A tryptophan stands out from a helix near the N-terminus of the target, a polymerase nucleotidyl transferase domain-containing protein. The binder, an antibody Fv, is modelled against that helix. The structures and outcomes described here are all computed predictions, and none has been checked by experiment.

Target sequence: MPVHAQRYWEQRLEEDRRLLEERRQNGLKQAQAAAKALRRQWPTVRAVHCFGSVLGDGFRDHSDLDLLVDGLPPEALLDAVSLAEQAGDLPVDLKRGEDLSDDLRARLLRTSQPL

Starting design: VH: EVQLVQSGAEVKKPGSSVKVSCKASGYTFTSYFMHWVRQAPGQGLEWIGEILPASGDTKYNQKFKDRATLTVDKSTSTAYMELSSLRSEDTAVYYCARLIRYQPGGGLDVWGQGTLVTVSS VL: DIQMTQSPSSVSASVGDRVTITCKASQSISDWLAWYQQKPGKSPKLLIYKGDNLGSGVPSRFSDSGSGTDFTLTISSLQPEDFATYFCQQLLGLPFTFGGGTKVEIK

The predicted pose of the binder on its target:
């Protein structure tokens, strides 16, 4: 059995995992920058949380940056998504807290990170 | 959608060089190894080499090591294969293809449309 | 280099037939093998990789069996769109060599 062939695929897997973690970390930086930009643009924003796989569990290359925003005007939603996407490389799935059922909102907040 | 779009067909004289381009879209170009494979008329597929765009690191089939050069331009998400000192037996369709991530022993899941390179006097 | 030998070089079959294609490696490659389908004038399409992982959109009538040196691609019930040339590729060691191909033709 060629040892160099097993090392080759081990190195490929390590590189894949390293690049994925780098993307996740950059997504967290994007989340912080997005939260600052959203508060600056819409002073009514009271809170911004990130949730979902960017926090570590199940993050994949195709994962969105999931944001929960309280106080964003409903007419501003598309502009807010665009602004948050400009802060980094991840596509953004932005939810207004006011649009969610109480149960869904509570569930998302339990596993979210405030920004 | 994920796509690899290659440059058009080329006719070359023996002793010259060819540079085939492969433009990627729909995925994170820098994160996937890009492989190059050729297919001569009436023959099977032959692996040329690979490049990781993030680092520029390459590995080559030793058959091609002295004549093939793989490069990338990260700003345009484009991979290149240059083959020098062309001979008639280099006449083939040249493919770029993307390696699956996270799967040791994984195959090439997305292929370019191929570029015919004809070497004749 | 690891040599990959495919057989047969061609097979004539009818729609609905069970078709088997064999690849033999010159040394053990464990289960580190991929299968590709290539239609005339088109680039190859990944069918199966590393054991029985199906490529995207690949129908379940395609299956792989074997390990070590002997591998078989099976099409359980041949469909009109399956007439093509099939290649195996070993992915254990550089260079990642291909088999010579098997052409599946209309009987």
């Amino acid at each position: 059995m060629p040892v160099h062939a097993q090392r080759y695929w081990e190195q490929r897997l390590e590189e894949d995992r390293r690049l994925l973690e780098e993307r996740r970390q950059n997504g967290l930086k994007q989340a912080q920058a997005a939260a600052k930009a959203l508060r600056r643009q819409w002073p009514t924003v009271r809170a911004v949380h990130c949730f979902g796989s960017v926090l570590g569990d199940g993050f994949r290359d195709h994962s969105d940056l999931d944001l929960l925003v309280d106080g964003l005007p409903p007419e501003a939603l598309l502009d807010a998504v665009s602004l948050a996407e400009q802060a980094g490389d991840l596509p953004v799935d932005l939810k207004r807290g006011e649009d969610l059922s109480d149960d869904l909102r509570a569930r998302l907040l339990r596993t979210s990170q405030p920004l | 959608e994920v796509q690899l779009v290659q440059s058009g067909a080329e006719v070359k004289k023996p002793g010259s060089s060819v540079k085939v381009s492969c433009k990627a879209s729909g995925y994170t170009f820098t994160s996937y190894f890009m492989h190059w494979v050729r297919q001569a008329p009436g023959q099977g597929l032959e692996w040329i080499g690979e490049i990781l765009p993030a680092s520029g690191d390459t590995k080559y089939n030793q058959k091609f090591k002295d004549r093939a050069t793989l490069t990338v331009d990260k700003s345009t998400s484009t991979a290149y294969m240059e083959l020098s000192s062309l001979r008639s037996e280099d006449t083939a369709v040249y493919y770029c293809a993307r390696l699956i991530r996270y799967q040791p022993g994984g195959g090439l899941d997305v292929w370019g449309q191929g570029t015919l390179v004809t070497v004749s006097s | 280099d690891i040599q990959m030998t495919q057989s047969p070089s061609s097979v004539s079959a009818s729609v609905g037939d069970r078709v088997t294609i064999t690849c033999k490696a010159s040394q053990s490659i464990s289960d580190w093998l991929a299968w590709y389908q290539q239609k005339p004038g088109k680039s190859p399409k990944l069918l199966i990789y590393k054991g029985d992982n199906l490529g995207s959109g690949v129908p379940s009538r395609f299956s792989d069996s074997g390990s070590g040196t002997d591998f078989t691609l099976t099409i359980s019930s041949l469909q009109p769109e399956d007439f093509a040339t099939y290649f195996c590729q070993q992915l254990l060691g550089l260079p990642f060599t291909f088999g010579g191909g098997t052409k599946v033709e209309i009987k």

Residues are numbered sequentially along each chain, with no antibody numbering scheme applied. At the start, target Y8 and W9 lie between the heavy-chain and light-chain loops. The heavy chain continues along the helix past target R12 and D16, and also reaches target D61 in a nearby loop.

Round 1. Is heavy-chain E50->R + heavy-chain Y102->W a better binder than the start, a worse one, or equivalent?

Result: A worse binder, as predicted. In the start, heavy-chain E50 hydrogen-bonds to target Y8 and forms a salt bridge with target R12, while heavy-chain Y102 rests against target D16 and L20 and hydrogen-bonds to D61. The variant cannot be placed reliably. Charge reversal beside target R12 could be the trouble, but so could the bulkier tryptophan.

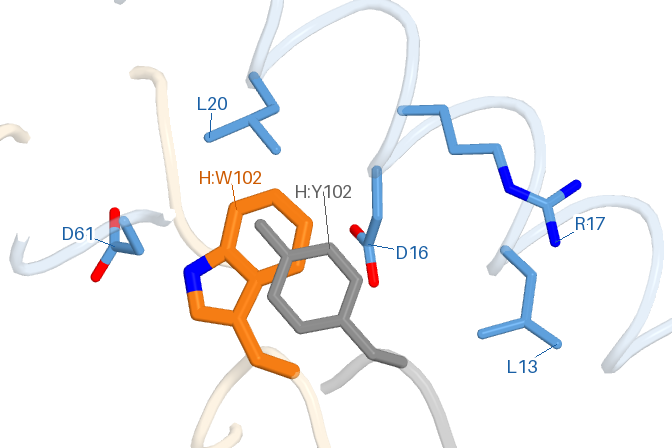
Heavy-chain Y102->W is shown near target D16, L20 and D61, with the old side chain gray, the new one orange and target residues blue. Here and below, any dashes link polar atoms that lie close in one sampled model; the text goes by what most predictions agree on, which may be fewer bonds.

Round 2. How is binding affected by heavy-chain S31->D + heavy-chain G105->A?

Result: Negatively, in the prediction, so the start remains the running best. Heavy-chain S31 only grazes target D16 and L19, as heavy-chain G105 does target W9. The variant's position is uncertain. An aspartate might repel target D16, or alanine might restrict the CDR-H3 loop.

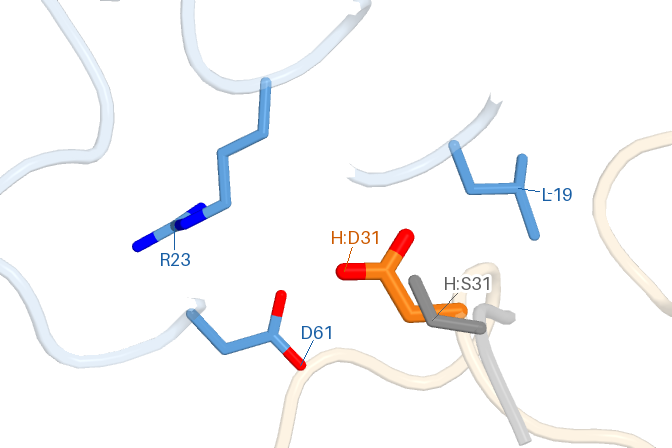
Heavy-chain S31->D is shown with target L19, R23 and D61.

Round 3. Does heavy-chain L99->R + light-chain G93->D lose or gain affinity relative to the running best?

Result: It gains a great deal of predicted affinity, and both mutations are carried forward. Heavy-chain R99 lies against target W9, as the leucine does, and adds a hydrogen bond to target Y8. Arginine's long stem and polar tip suit that double role, although its charge ends up near target R12. Light-chain G93 hardly reaches target A5, whereas D93 packs against target H4 and A5 and hydrogen-bonds to H4.

Elsewhere, heavy-chain L52 and A54 meet target L19, and heavy-chain D57 forms a salt bridge with target R12. Packing is lost between heavy-chain K59 and target Y8, and between light-chain L91 and target W9. Neither mutation can be credited separately.

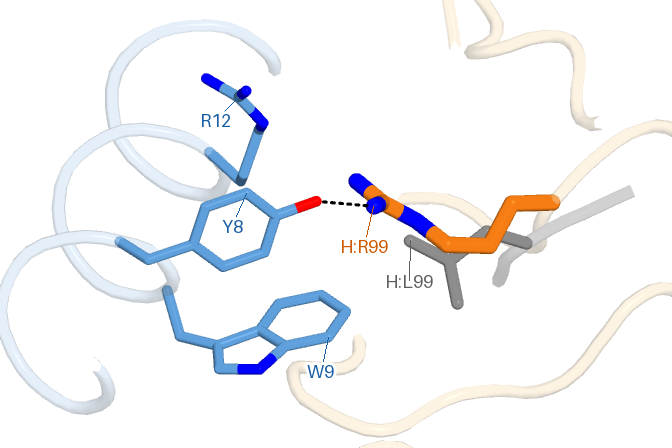
Heavy-chain L99->R is shown with target Y8, W9 and R12.

Round 4. Evaluate heavy-chain Y102->D: better binder, worse binder, or equivalent?

Result: A far worse binder, by prediction. The tyrosine lies against target D16, L20 and D61, with hydrogen bonds to both aspartates. No dependable arrangement emerges for the variant. Removing the ring and placing a negative charge between two acidic residues are both plausible costs.

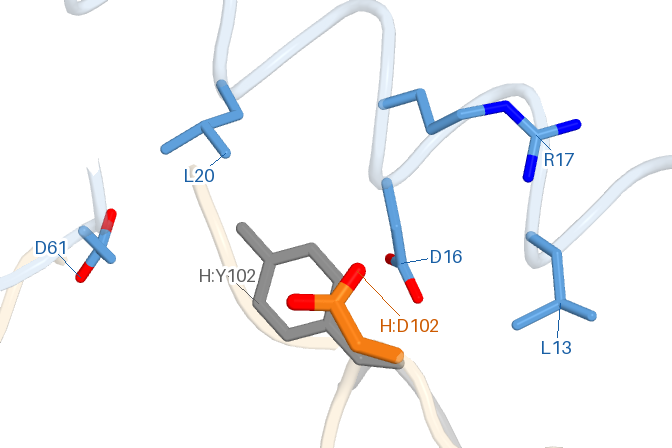
Heavy-chain Y102->D is shown with target D16, R17, L20 and D61.

Round 5. What does heavy-chain S31->R do to binding?

Result: It sharply reduces predicted binding. The serine's faint contacts with target D16 and L19 do not explain so large a loss, and the variant has no trustworthy structure to inspect. Even a residue at the edge of the interface can be costly to replace.

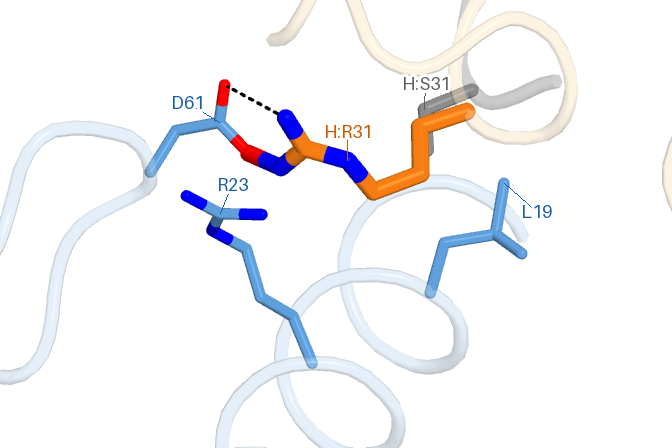
Heavy-chain S31->R is shown with target L19, R23 and D61.

Round 6. Can you tell whether heavy-chain S31->G + heavy-chain G105->K loses or gains affinity relative to the running best?

Result: It loses predicted affinity by a wide margin. Both original residues only brush the target, and the variant's placement is unresolved. Glycine may loosen CDR-H1, or lysine may crowd the space beside target W9, but the pair leaves the cause open.

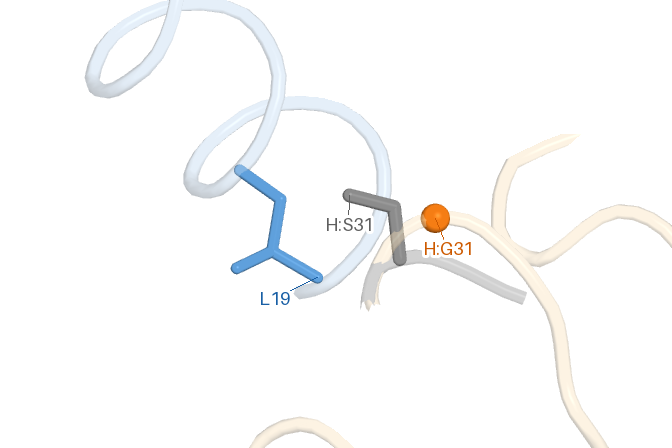
Heavy-chain S31->G is shown near target L19, with the variant laid onto the earlier design's pose.

Round 7. Does heavy-chain Y102->G make a better binder, a worse one, or an equivalent one?

Result: A much worse predicted binder, with no reliable fit to the target. Glycine could in principle keep the backbone hydrogen bond to target D16, but it has no side chain to lay against target L20 or D61. Because it adds no charge, the outcome suggests that losing the ring is damaging in itself, perhaps along with added loop flexibility.

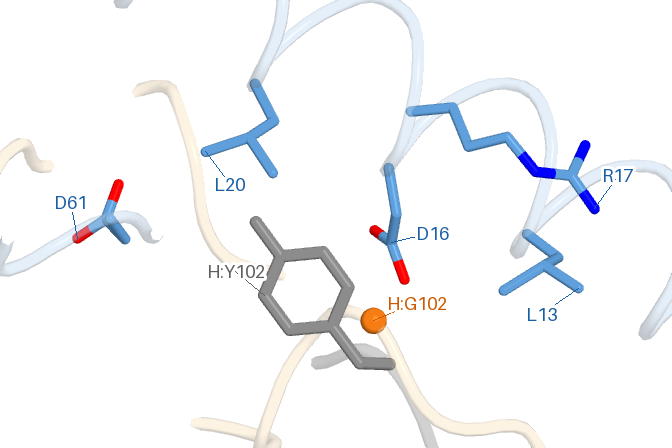
Heavy-chain Y102->G is shown with target D16, R17, L20 and D61.

Round 8. How is binding affected by heavy-chain S55->Y?

Result: Positively, as modelled, and this variant becomes the running best. The serine in CDR-H2 has no stable contact with the target. Tyrosine reaches far enough to pack against target L19 and hydrogen-bond to target R18. These gains apparently outweigh the loss of the salt bridges from heavy-chain E50 and D57 to target R12, and of the contact between heavy-chain L52 and target E15.

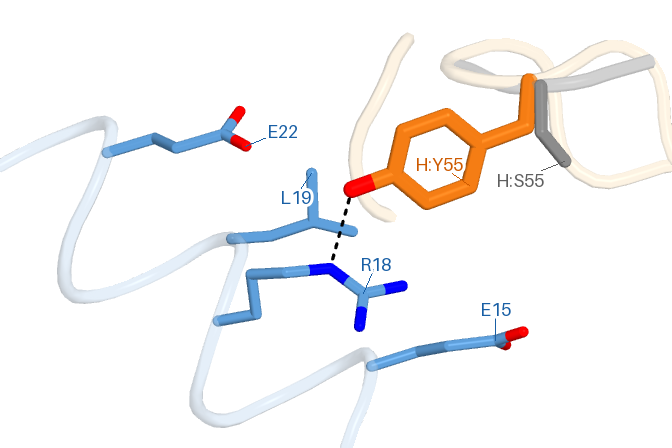
Heavy-chain S55->Y is shown with target E15, R18, L19 and E22.

Round 9. Is affinity lost or gained with heavy-chain Y55->D + light-chain L92->F?

Result: Predicted affinity falls steeply, and the variant's contacts cannot be read with confidence. Aspartate lacks the ring that heavy-chain Y55 sets against target L19. Light-chain L92 fits against target M1 and A5 while its backbone hydrogen-bonds to target W9, an arrangement that a larger, stiffer phenylalanine might disturb. Either mutation could be responsible.

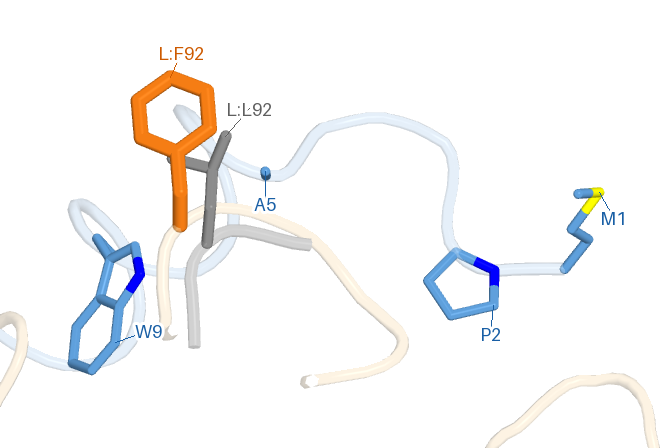
Light-chain L92->F is shown with target M1, P2, A5 and W9.

Round 10. Evaluate heavy-chain Y102->F + light-chain W32->Y: better, worse, or equivalent?

Result: A better predicted binder, and both mutations join the running best. Heavy-chain F102, lacking the hydroxyl, gives up target D61. It keeps the backbone hydrogen bond to target D16 and the packing against D16 and L20, and now touches target R17 too. Heavy-chain T28 picks up a hydrogen bond to target D61.

Light-chain Y32 covers target M1 and W9, as the tryptophan does. The hydroxyl at heavy-chain position 102 thus seems dispensable, though which mutation brings the gain is unknown.

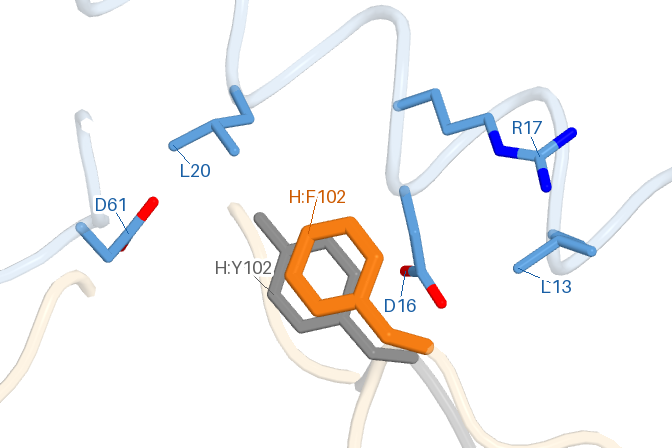
Heavy-chain Y102->F is shown with target D16, R17, L20 and D61.

Round 11. How does binding respond to heavy-chain F102->E + light-chain D93->G?

Result: Very negatively, in the prediction, and the variant finds no convincing position. Glutamate replaces the ring that lies on target D16, R17 and L20, bringing a like charge toward D16. Glycine removes the side chain that engages target H4. The loss agrees with round 4, although here both mutations may contribute.

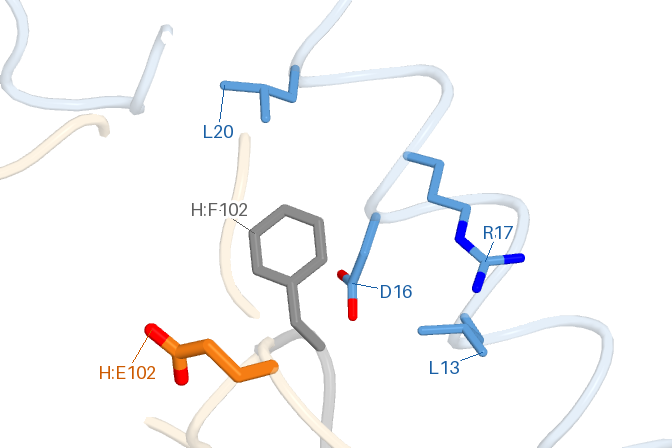
Heavy-chain F102->E is shown with target L13, D16, R17 and L20, with the variant laid onto the earlier design's pose.

Round 12. Would heavy-chain R99->M + light-chain D93->G lose or gain affinity relative to the running best?

Result: It loses predicted affinity. Heavy-chain M99 makes no hydrogen bond to target Y8 and only skims W9, while light-chain G93 lets go of target H4 and A5. The backbone hydrogen bond from light-chain L92 to target W9 also disappears.

In exchange, heavy-chain E50 regains its salt bridge with target R12, heavy-chain Y55 hydrogen-bonds to target E22, and heavy-chain K59 returns to target Y8. Those contacts, and the removal of a positive charge near target R12, seem too little to compensate.

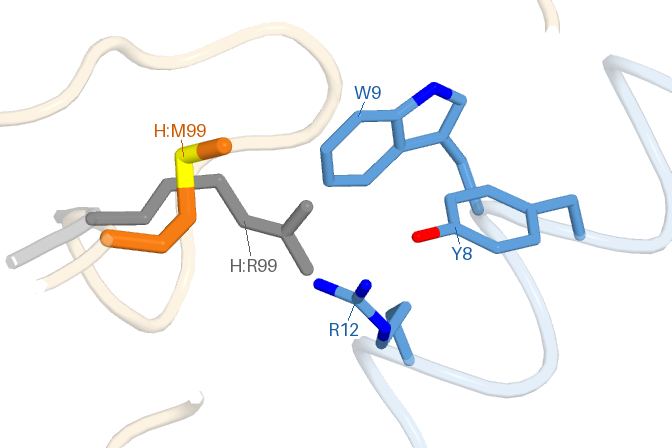
Heavy-chain R99->M is shown with target Y8, W9 and R12.

Round 13. Is heavy-chain R101->G a better binder, a worse one, or equivalent?

Result: A far worse binder, as computed. The arginine forms salt bridges with target D16 and D61, lies against D16 and hydrogen-bonds to its backbone. Glycine keeps only a glancing contact with target D16. Heavy-chain Y32 now touches and hydrogen-bonds to target D61, and heavy-chain T28 switches from target D61 to R23. These neutral partners appear unable to replace a positive charge spanning the two acids.

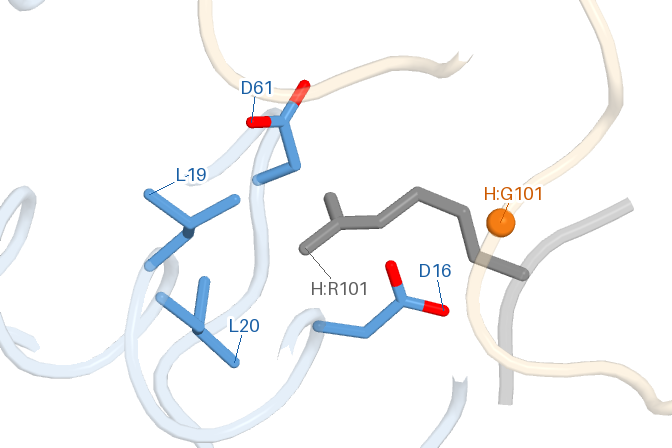
Heavy-chain R101->G is shown with target D16, L19, L20 and D61.

Round 14. How is binding affected by heavy-chain G105->A + light-chain Y32->Q?

Result: Predicted binding is much weaker. Light-chain Q32 scarcely reaches target M1 and W9, both of which the tyrosine covers. Heavy-chain T28 loses its hydrogen bond to target D61, and light-chain L92 no longer packs against target M1.

Heavy-chain A105 does gain packing against target W9, as heavy-chain P104 does against target L13. Losing the aromatic ring is a plausible cause of the drop, but the alanine also appears in the unfavorable round 2 and may share the blame.

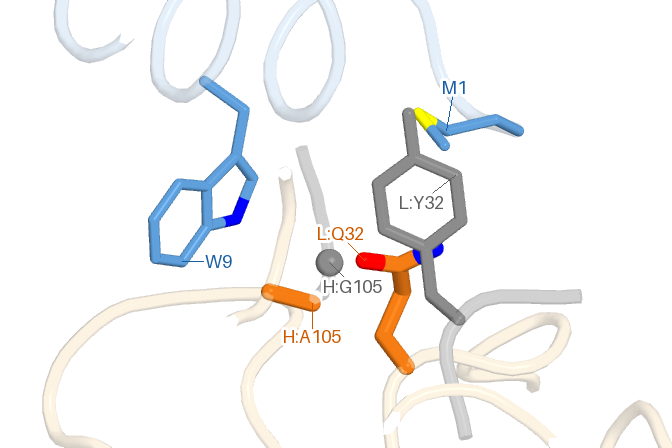
Light-chain Y32->Q + heavy-chain G105->A is shown with target M1 and W9.

The best design overall comes from round 10 and is predicted to bind far better than the start, with a confidently modelled interface. It carries heavy-chain S55->Y + L99->R + Y102->F and light-chain W32->Y + G93->D.

Final design: VH: EVQLVQSGAEVKKPGSSVKVSCKASGYTFTSYFMHWVRQAPGQGLEWIGEILPAYGDTKYNQKFKDRATLTVDKSTSTAYMELSSLRSEDTAVYYCARRIRFQPGGGLDVWGQGTLVTVSS VL: DIQMTQSPSSVSASVGDRVTITCKASQSISDYLAWYQQKPGKSPKLLIYKGDNLGSGVPSRFSDSGSGTDFTLTISSLQPEDFATYFCQQLLDLPFTFGGGTKVEIK

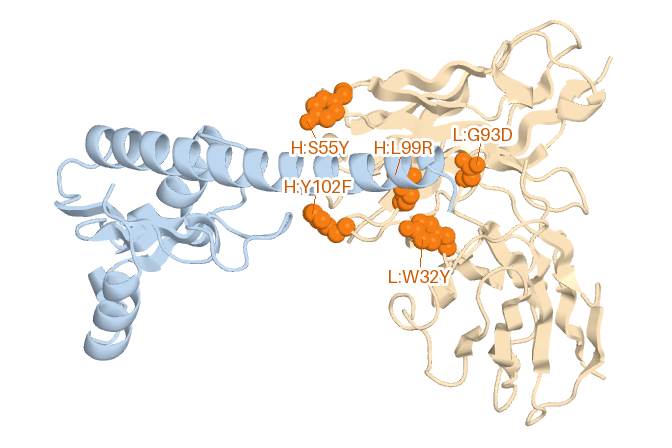
The final complex is shown with the target pale blue, the binder pale orange and the side chains that differ from the start as orange spheres.

What does this target want from a binder? Around target Y8 and W9, the predictions favor aromatic and aliphatic walls edged with hydrogen bonds. Light-chain Y32, L94 and F96 and heavy-chain P104 supply packing. Heavy-chain E50 and R99 hydrogen-bond to target Y8, and the backbones of light-chain L91 and L92 do so to target W9. Light-chain D93 adds a short polar partner for target H4, although its benefit is seen only together with other changes.

Farther along the helix, single mutations give firmer guidance. The predictions favor arginine at heavy-chain 101 to span target D16 and D61, a phenylalanine or tyrosine ring at heavy-chain 102 against target D16 and L20, and tyrosine at heavy-chain 55 against target L19.

They disfavor acids or glycine at heavy-chain 102, glycine at heavy-chain 101 and arginine at heavy-chain 31. More tentatively, the paired mutations argue against reversing the charge of heavy-chain E50, enlarging heavy-chain G105 or light-chain L92, or removing the ring at light-chain 32.